Interviewer: The starting design is a 90-residue minibinder against an SCP domain-containing protein from Selaginella moellendorffii.

Target: MVDVIHSSSFSSLSSSFLDPQNAARARVGVAPLVWDDRLAAFALAWANSRRIFGACSLQHSRGPYGENIFWGSGGAGRSWNPSDAVESWMSERRWYDYGTNSCLGGRGACGHYTQVVSRFSRRVGCARVQCGRGDVFMACDYFPPGNNGQRPF

Starting binder: MSEELKDLYLYGFVRAALAAWFEGMGKWDKVKEAIRQALISAGYSEEDREEFMKMLEEFYEKVKDMEDEEEKMKEFEKMFEEWKRRRRRR

The two are predicted to dock like this:
């Protein structure tokens, strides 16, 4: 179980989550996120619980942080990387209406995007786990939390 | 791994395992075993692990008939902070 805290891979895994999010943030003029090992530990704990109890199914931790989650079907040979999760979250930009600060397509249709680019969030920590069928669950936790009713940028 | 980081991981994992139990995704015995393994893997002493598991059973007895998940989780928060305090006094 010490291996489930992937401290030895933080440098490469963290940048794989962090860099695409910070690229998106730069495009809208908000400060970059800083990696936080405490948030990463929380994200990993949640992700491991999904692996053990939830078959990697999508479910938020309902913890005290902002949170984006991702599930990818494993099928034989398919692999999901951190950049895939970030790209999926960023794809929701198409549903975000800045003028009204709302999601066109219904509640929650753009909440992953607005969390990524939230000016309120300063720190992030993420984790990736793989289930027995090759499915992948990923979570990023943010502090301070975004999606607080105010425009993210 | 710092003691703070170990405690943060344990907090997050136990919170998540309890949420799974509340939602019927795991029987109590399996939730307990998963938590015991997390304590072992994180490298807590036998004394700290035994105390945690004892306090977890007291938590179970207190909340098993409650309906409000938020109230149950508040009881866990109290238990976890008390366990940390007892460790630091030793």
């Amino acid at each position: 179980m010490v291996d489930v805290i992937h401290s030895s891979s933080f440098s490469s895994l963290s940048s794989s989550f962090l860099d695409p999010q910070n690229a998106a943030r730069a495009r809208v003029g908000v400060a970059p996120l800083v990696w936080d090992d405490r948030l990463a530990a929380f994200a990993l704990a949640w992700a491991n619980s999904r692996r053990i109890f939830g078959a990697c199914s999508l479910q938020h931790s309902r913890g005290p942080y902002g949170e984006n989650i991702f599930w990818g079907s494993g099928g034989a040979g398919r692999s999901w990387n951190p950049s895939d999760a970030v790209e999926s979250w960023m794809s929701e930009r198409r549903w975000y209406d800045y003028g009204t600060n709302s999601c066109l397509g219904g509640r929650g249709a753009c909440g992953h995007y607005t969390q990524v680019v939230s000016r309120f969030s300063r720190r992030v920590g993420c984790a990736r786990v793989q289930c027995g069928r090759g499915d992948v669950f990923m979570a990023c936790d943010y502090f301070p939390p975004g999606n607080n009713g105010q425009r993210p940028f | 791994m710092s003691e703070e980081l170990k405690d943060l991981y344990l907090y997050g994992f136990v919170r998540a395992a309890l949420a799974a139990w509340f939602e019927g995704m795991g029987k109590w015995d399996k939730v307990k075993e998963a938590i015991r393994q997390a304590l072992i893997s994180a490298g807590y002493s036998e004394e700290d692990r035994e105390e945690f598991m004892k306090m977890l059973e007291e938590f179970y007895e207190k909340v098993k008939d409650m309906e409000d998940e938020e109230e149950k989780m508040k009881e866990f928060e109290k238990m976890f902070e008390e366990w940390k305090r007892r460790r630091r006094r030793r």

How does it sit?

Designer: Its first helix lies along a target helix, with binder Tyr9 and Phe13 covering the stretch from target Ala41 to Ile52. Binder Ala17, Ala20, Val31 and Ala34 gather around target Phe53. All structures and effects on binding here are computed, not measured, and may be mistaken.

Interviewer: What does Leu8Asp do in the binder's first helix?

Designer: It is predicted to weaken binding greatly. Leucine rests against target Arg38, while the mutant has no reliable pose. Aspartate could pair with arginine, but nonpolar contact seems to matter more.

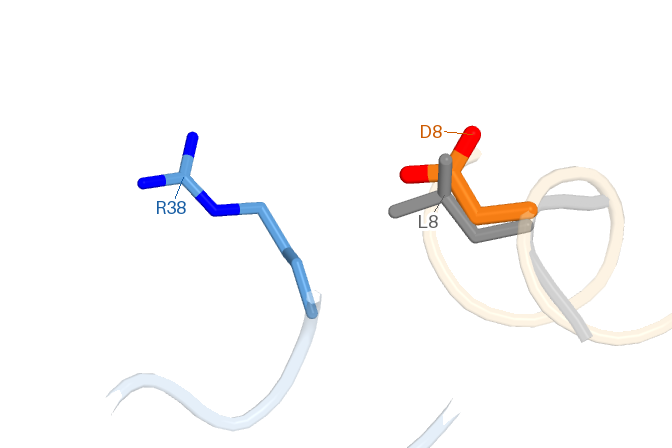
Leu8Asp overlaid on the earlier pose beside target Arg38, with the old side chain gray, the new orange and target residues blue. Each close-up shows one of several predicted models, with close polar atoms joined by dashes; a bond that most other predictions lack is treated as absent in the text.

Interviewer: And Glu69Asp, in the fourth helix?

Designer: Predicted affinity is far lower, and the binder's placement becomes uncertain. Glu69 has no steady target contact, so the interface doesn't explain this.

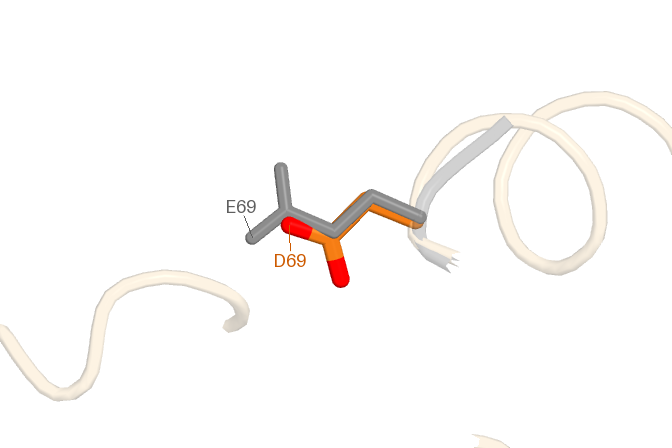
Glu69Asp overlaid on the earlier pose, with no target residue nearby.

Interviewer: What about Leu8His/Phe13Arg?

Designer: Binding is predicted to be much weaker, with no dependable pose. Binder Leu8 meets target Arg38, and binder Phe13 covers target Ala45, Asn48, Ser49 and Ile52. Either polar replacement could spoil that packing.

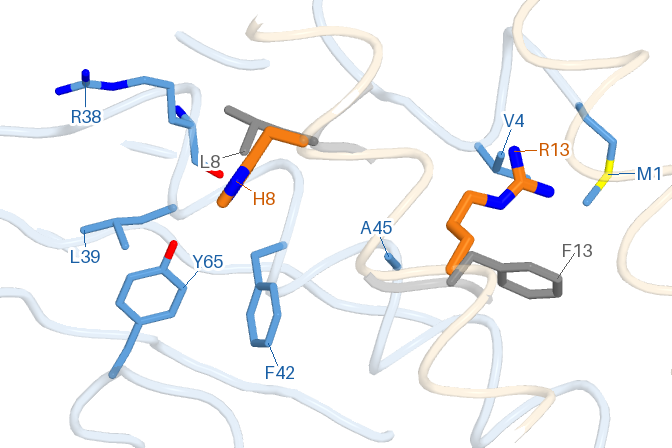
Leu8His/Phe13Arg overlaid on the earlier pose, near target Arg38, Phe42 and Ala45.

Interviewer: Further along that helix, Ala16Arg/Ala20Gly?

Designer: Predicted affinity falls sharply, and no clear pose emerges. The alanines touch target Trp46 and Phe53, respectively. Arginine may crowd the interface, or glycine may loosen the helix.

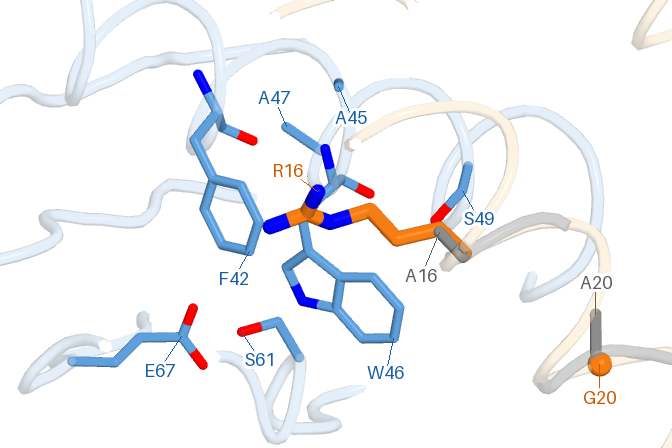
Ala16Arg/Ala20Gly overlaid on the earlier pose, near target Trp46 and Ser49.

Interviewer: How does Leu8Phe fare?

Designer: It is predicted to weaken binding. The ring still meets target Arg38, but binder Phe13 loses target Asn48, while binder Tyr11, Arg15 and Ala16 gain target Pro64, Gly63 and Ser49. The bulk may shift the helix unfavorably.

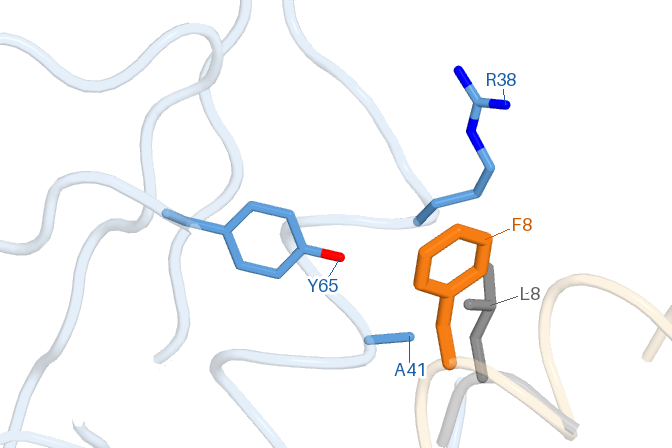
Leu8Phe with target Arg38, Ala41 and Tyr65.

Interviewer: What of Met25Lys, in the loop after the first helix?

Designer: Predicted affinity is higher, making this the best design so far. Methionine grazes target Arg50, Phe53 and Gly54; lysine brushes target Phe53 and Gln59. A polar residue may suit this edge, though such faint contacts explain little.

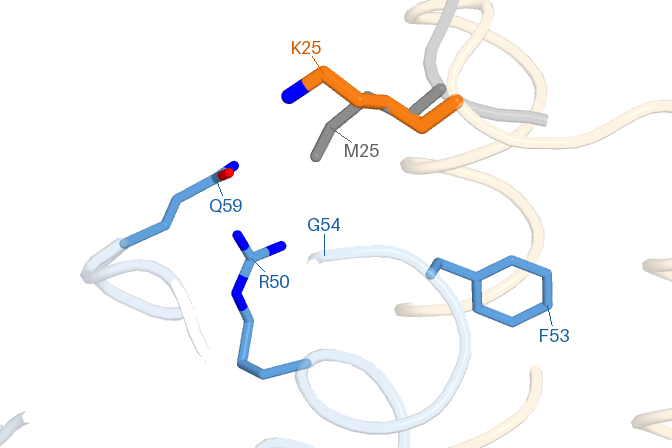
Met25Lys with target Arg50, Phe53, Gly54 and Gln59.

Interviewer: With Lys25 kept, what does Ala17Phe do?

Designer: It is predicted to weaken binding severely. Alanine sits against target Phe53, probably leaving no room for another ring, and the mutant cannot be placed reliably.

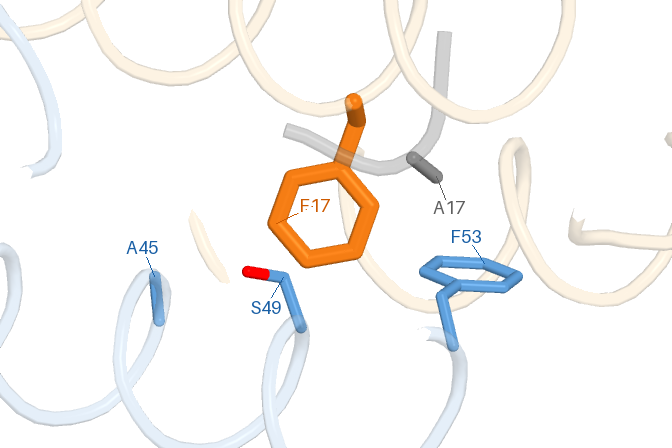
Ala17Phe with target Ala45, Ser49 and Phe53.

Interviewer: And Tyr9Asp?

Designer: Predicted affinity is far lower, with no trustworthy pose. Tyrosine lies on target Leu44 and Ala45 and hydrogen-bonds to target Asn48. Short, charged aspartate probably cannot replace those contacts.

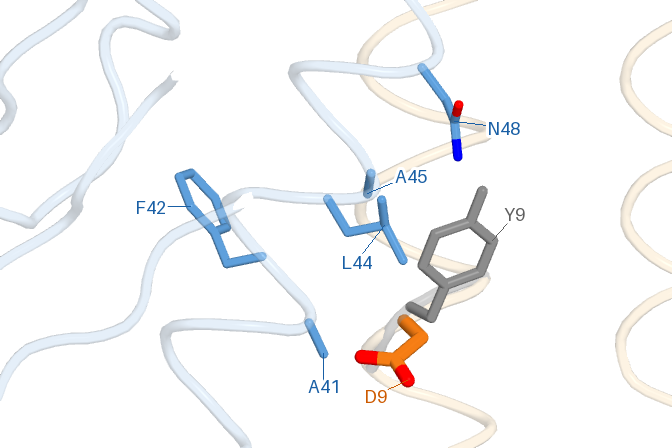
Tyr9Asp overlaid on the earlier pose, near target Leu44, Ala45 and Asn48.

Interviewer: How about Glu4Asp/Tyr9Trp?

Designer: The pair is predicted to weaken binding greatly, leaving the pose unresolved. Binder Glu4 only skims target Arg38. Tryptophan is bulkier than tyrosine and may lose the bond to target Asn48, but neither mutation is isolated.

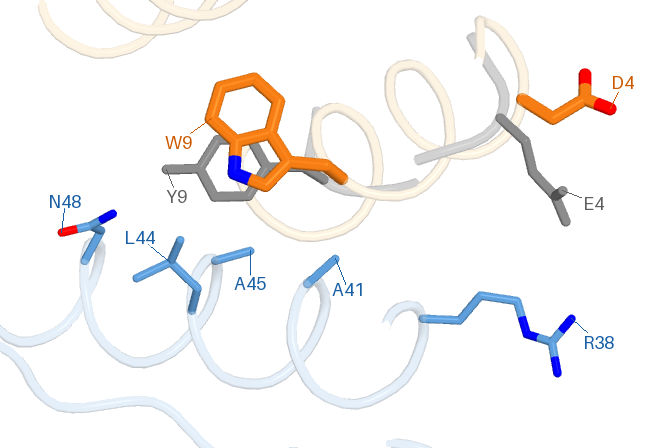
Glu4Asp/Tyr9Trp overlaid on the earlier pose, near target Arg38, Leu44 and Asn48.

Interviewer: What happens with Leu8Ile/Arg87Lys?

Designer: This mutant is predicted to strengthen binding and becomes the best design so far. Isoleucine keeps target Arg38 and adds target Ala41, while position 87, in the binder's fourth helix, has no stable target contact either way. Better packing is plausible, but the two effects cannot be separated.

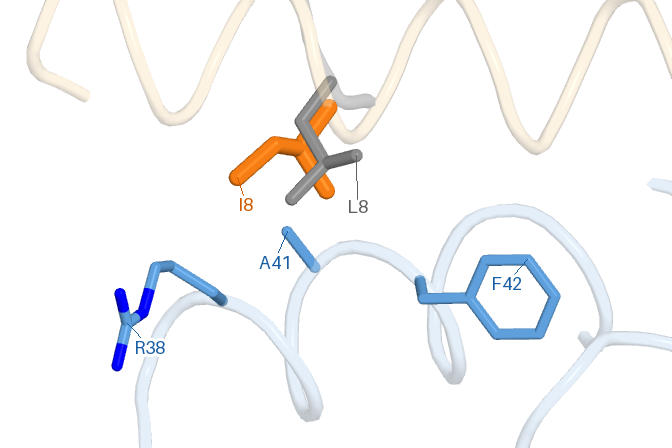
Leu8Ile with target Arg38, Ala41 and Phe42.

Interviewer: Carrying both forward, what about Ala34Tyr in the second helix?

Designer: Predicted affinity is lower. Tyrosine keeps alanine's contact with target Phe53 and adds target Ile52, but binder Val31 loses its hold on that phenylalanine. The larger side chain may disturb the cluster.

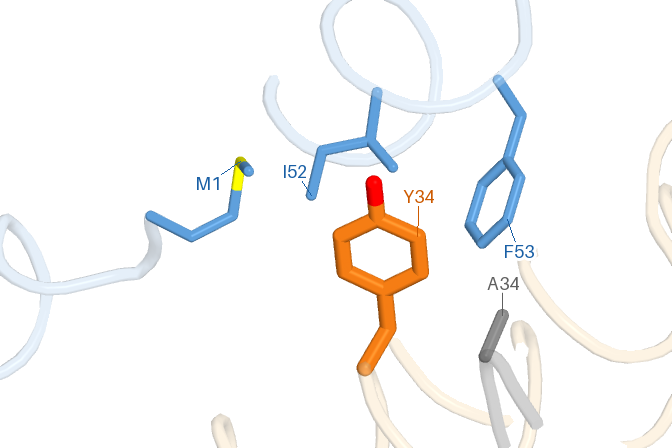
Ala34Tyr with target Met1, Ile52 and Phe53.

Interviewer: And Tyr9Ile?

Designer: Binding is predicted to be far weaker, without a convincing pose. Isoleucine is nonpolar, like target Leu44 and Ala45 beneath the tyrosine, but its side chain cannot hydrogen-bond to target Asn48.

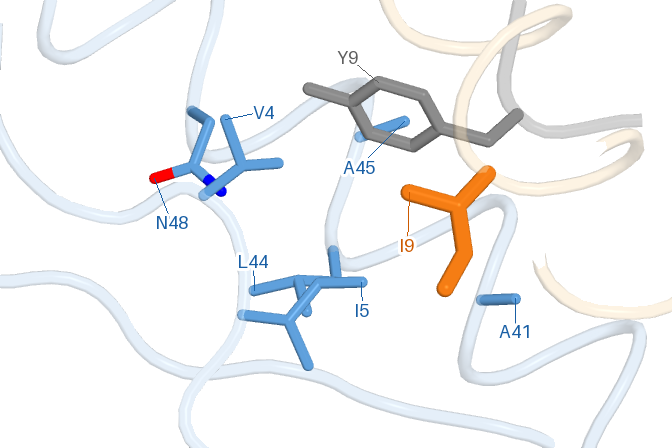
Tyr9Ile with target Leu44, Ala45 and Asn48.

Interviewer: What does Gly12Ala do in the first helix?

Designer: It is predicted to strengthen binding greatly, giving a new best design so far. Glycine hardly reaches target Ala45, whereas alanine nestles against target Phe42, and binder Tyr9 gains target Ala41. The methyl probably fills a gap and may steady the helix.

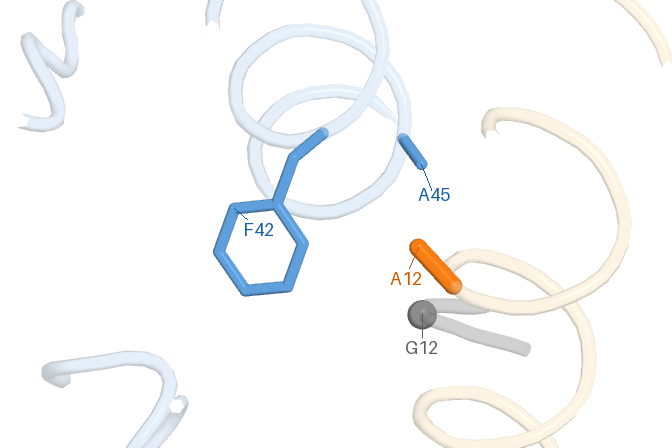
Gly12Ala with target Phe42 and Ala45.

Interviewer: With Ala12 in place, how does Tyr9Thr/Ala20Phe fare?

Designer: Predicted affinity drops steeply, and the pose is uncertain. Binder Tyr9 now touches target Val4, Ala41, Leu44 and Ala45 and bonds to Asn48. Threonine may be too short for that, and phenylalanine may crowd target Phe53, which the alanine touches.

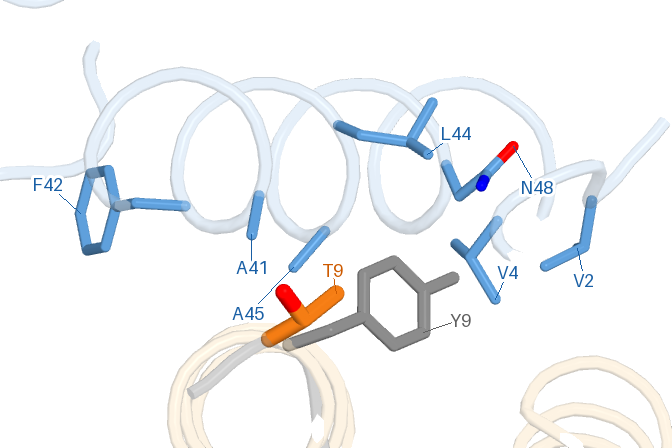
Tyr9Thr overlaid on the earlier pose, near target Val4, Leu44 and Asn48.

Interviewer: What about Tyr9Met?

Designer: Predicted affinity is much lower. Methionine retains target Ala41 and Leu44 but loses Val4, Ala45 and the Asn48 bond. Binder Phe13 also loses target Ala45, and binder Lys30 and Ala34 lose target Ile52. New hydrogen bonds from binder Arg15 to the backbone of target Ser61 and Arg62 apparently cannot compensate.

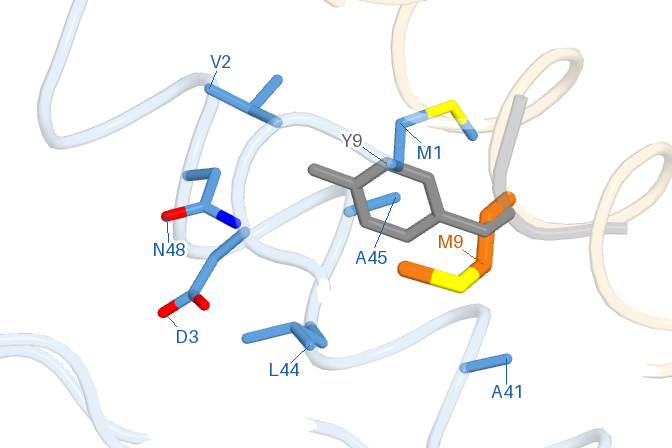
Tyr9Met with target Ala41, Leu44, Ala45 and Asn48.

Interviewer: And Tyr9Leu?

Designer: It is predicted to weaken binding sharply, with no settled pose. Leucine lacks tyrosine's flat ring and a hydroxyl for target Asn48, suggesting that hydrophobicity alone is insufficient.

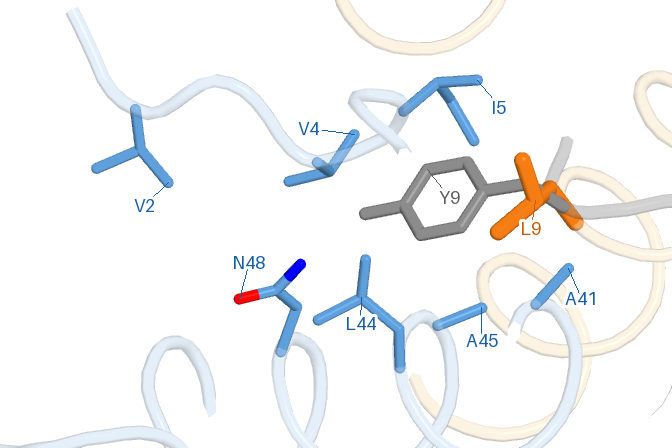
Tyr9Leu with target Val4, Leu44 and Asn48.

Interviewer: What does Tyr9Asp do on this newer background?

Designer: Predicted affinity is again far lower, and placement unreliable. The intervening mutations apparently don't make tyrosine's packing and hydrogen bond dispensable.

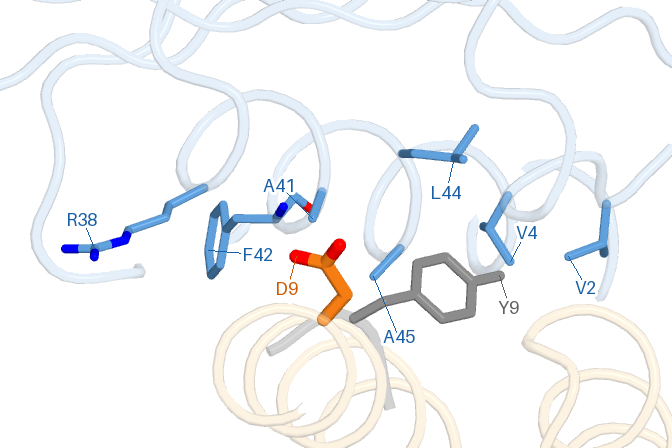
Tyr9Asp overlaid on the earlier pose, near target Ala41, Leu44 and Ala45.

Interviewer: And Glu23Gln, in the first helix?

Designer: Predicted affinity is essentially unchanged, so Glu23 stays. Glutamate only grazes target Gln59 and glutamine makes no lasting contact, so this charge seems to matter little.

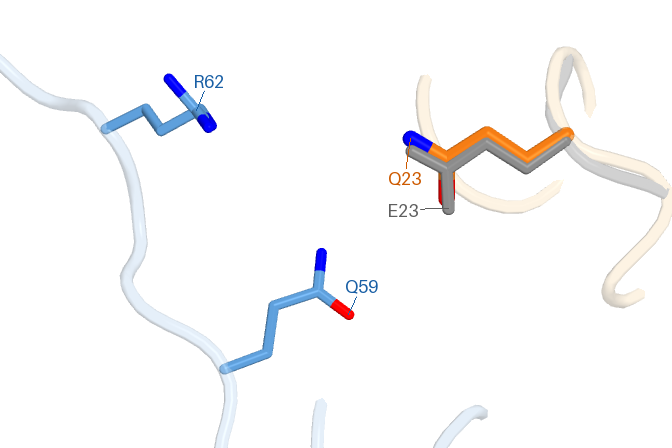
Glu23Gln with target Gln59 and Arg62.

Interviewer: Which design is best overall?

Designer: The one carrying Leu8Ile/Gly12Ala/Met25Lys/Arg87Lys. Its predicted affinity is far higher than the starting design's, and its interface is confidently modelled.

Final binder: MSEELKDIYLYAFVRAALAAWFEGKGKWDKVKEAIRQALISAGYSEEDREEFMKMLEEFYEKVKDMEDEEEKMKEFEKMFEEWKRRKRRR

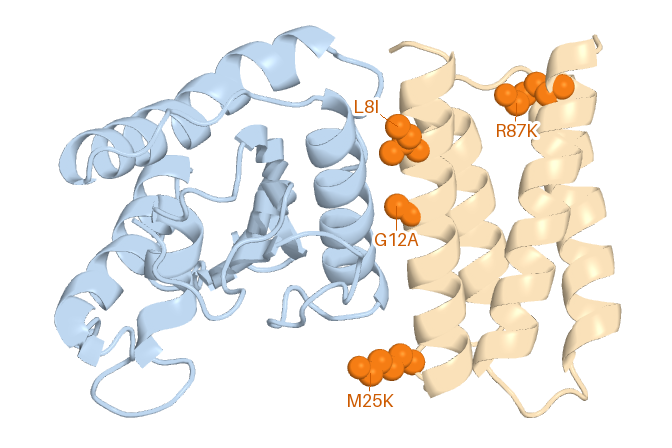
The final complex, with the target pale blue, the binder pale orange and side chains that differ from the start as orange spheres.

Interviewer: What does this target want from a binder?

Designer: The predictions favor a closely fitting helix with tyrosine at position 9, spanning target Ala41, Leu44 and Ala45 and hydrogen-bonding to target Asn48. Around it they favor a branched aliphatic residue at binder position 8 against target Arg38, alanine at 12 against target Phe42, and phenylalanine at 13 reaching target Ile52.

They also favor keeping small side chains opposite the target's rings: binder Ala16 at target Trp46, and binder Ala17, Ala20, Val31 and Ala34 around target Phe53. Lysine suits binder position 25, where the final model shows a hydrogen bond to target Gln59 despite the like charge of target Arg50 nearby. They argue against replacing binder Tyr9, adding bulk around target Phe53, or putting charges into the closely packed face of the first helix.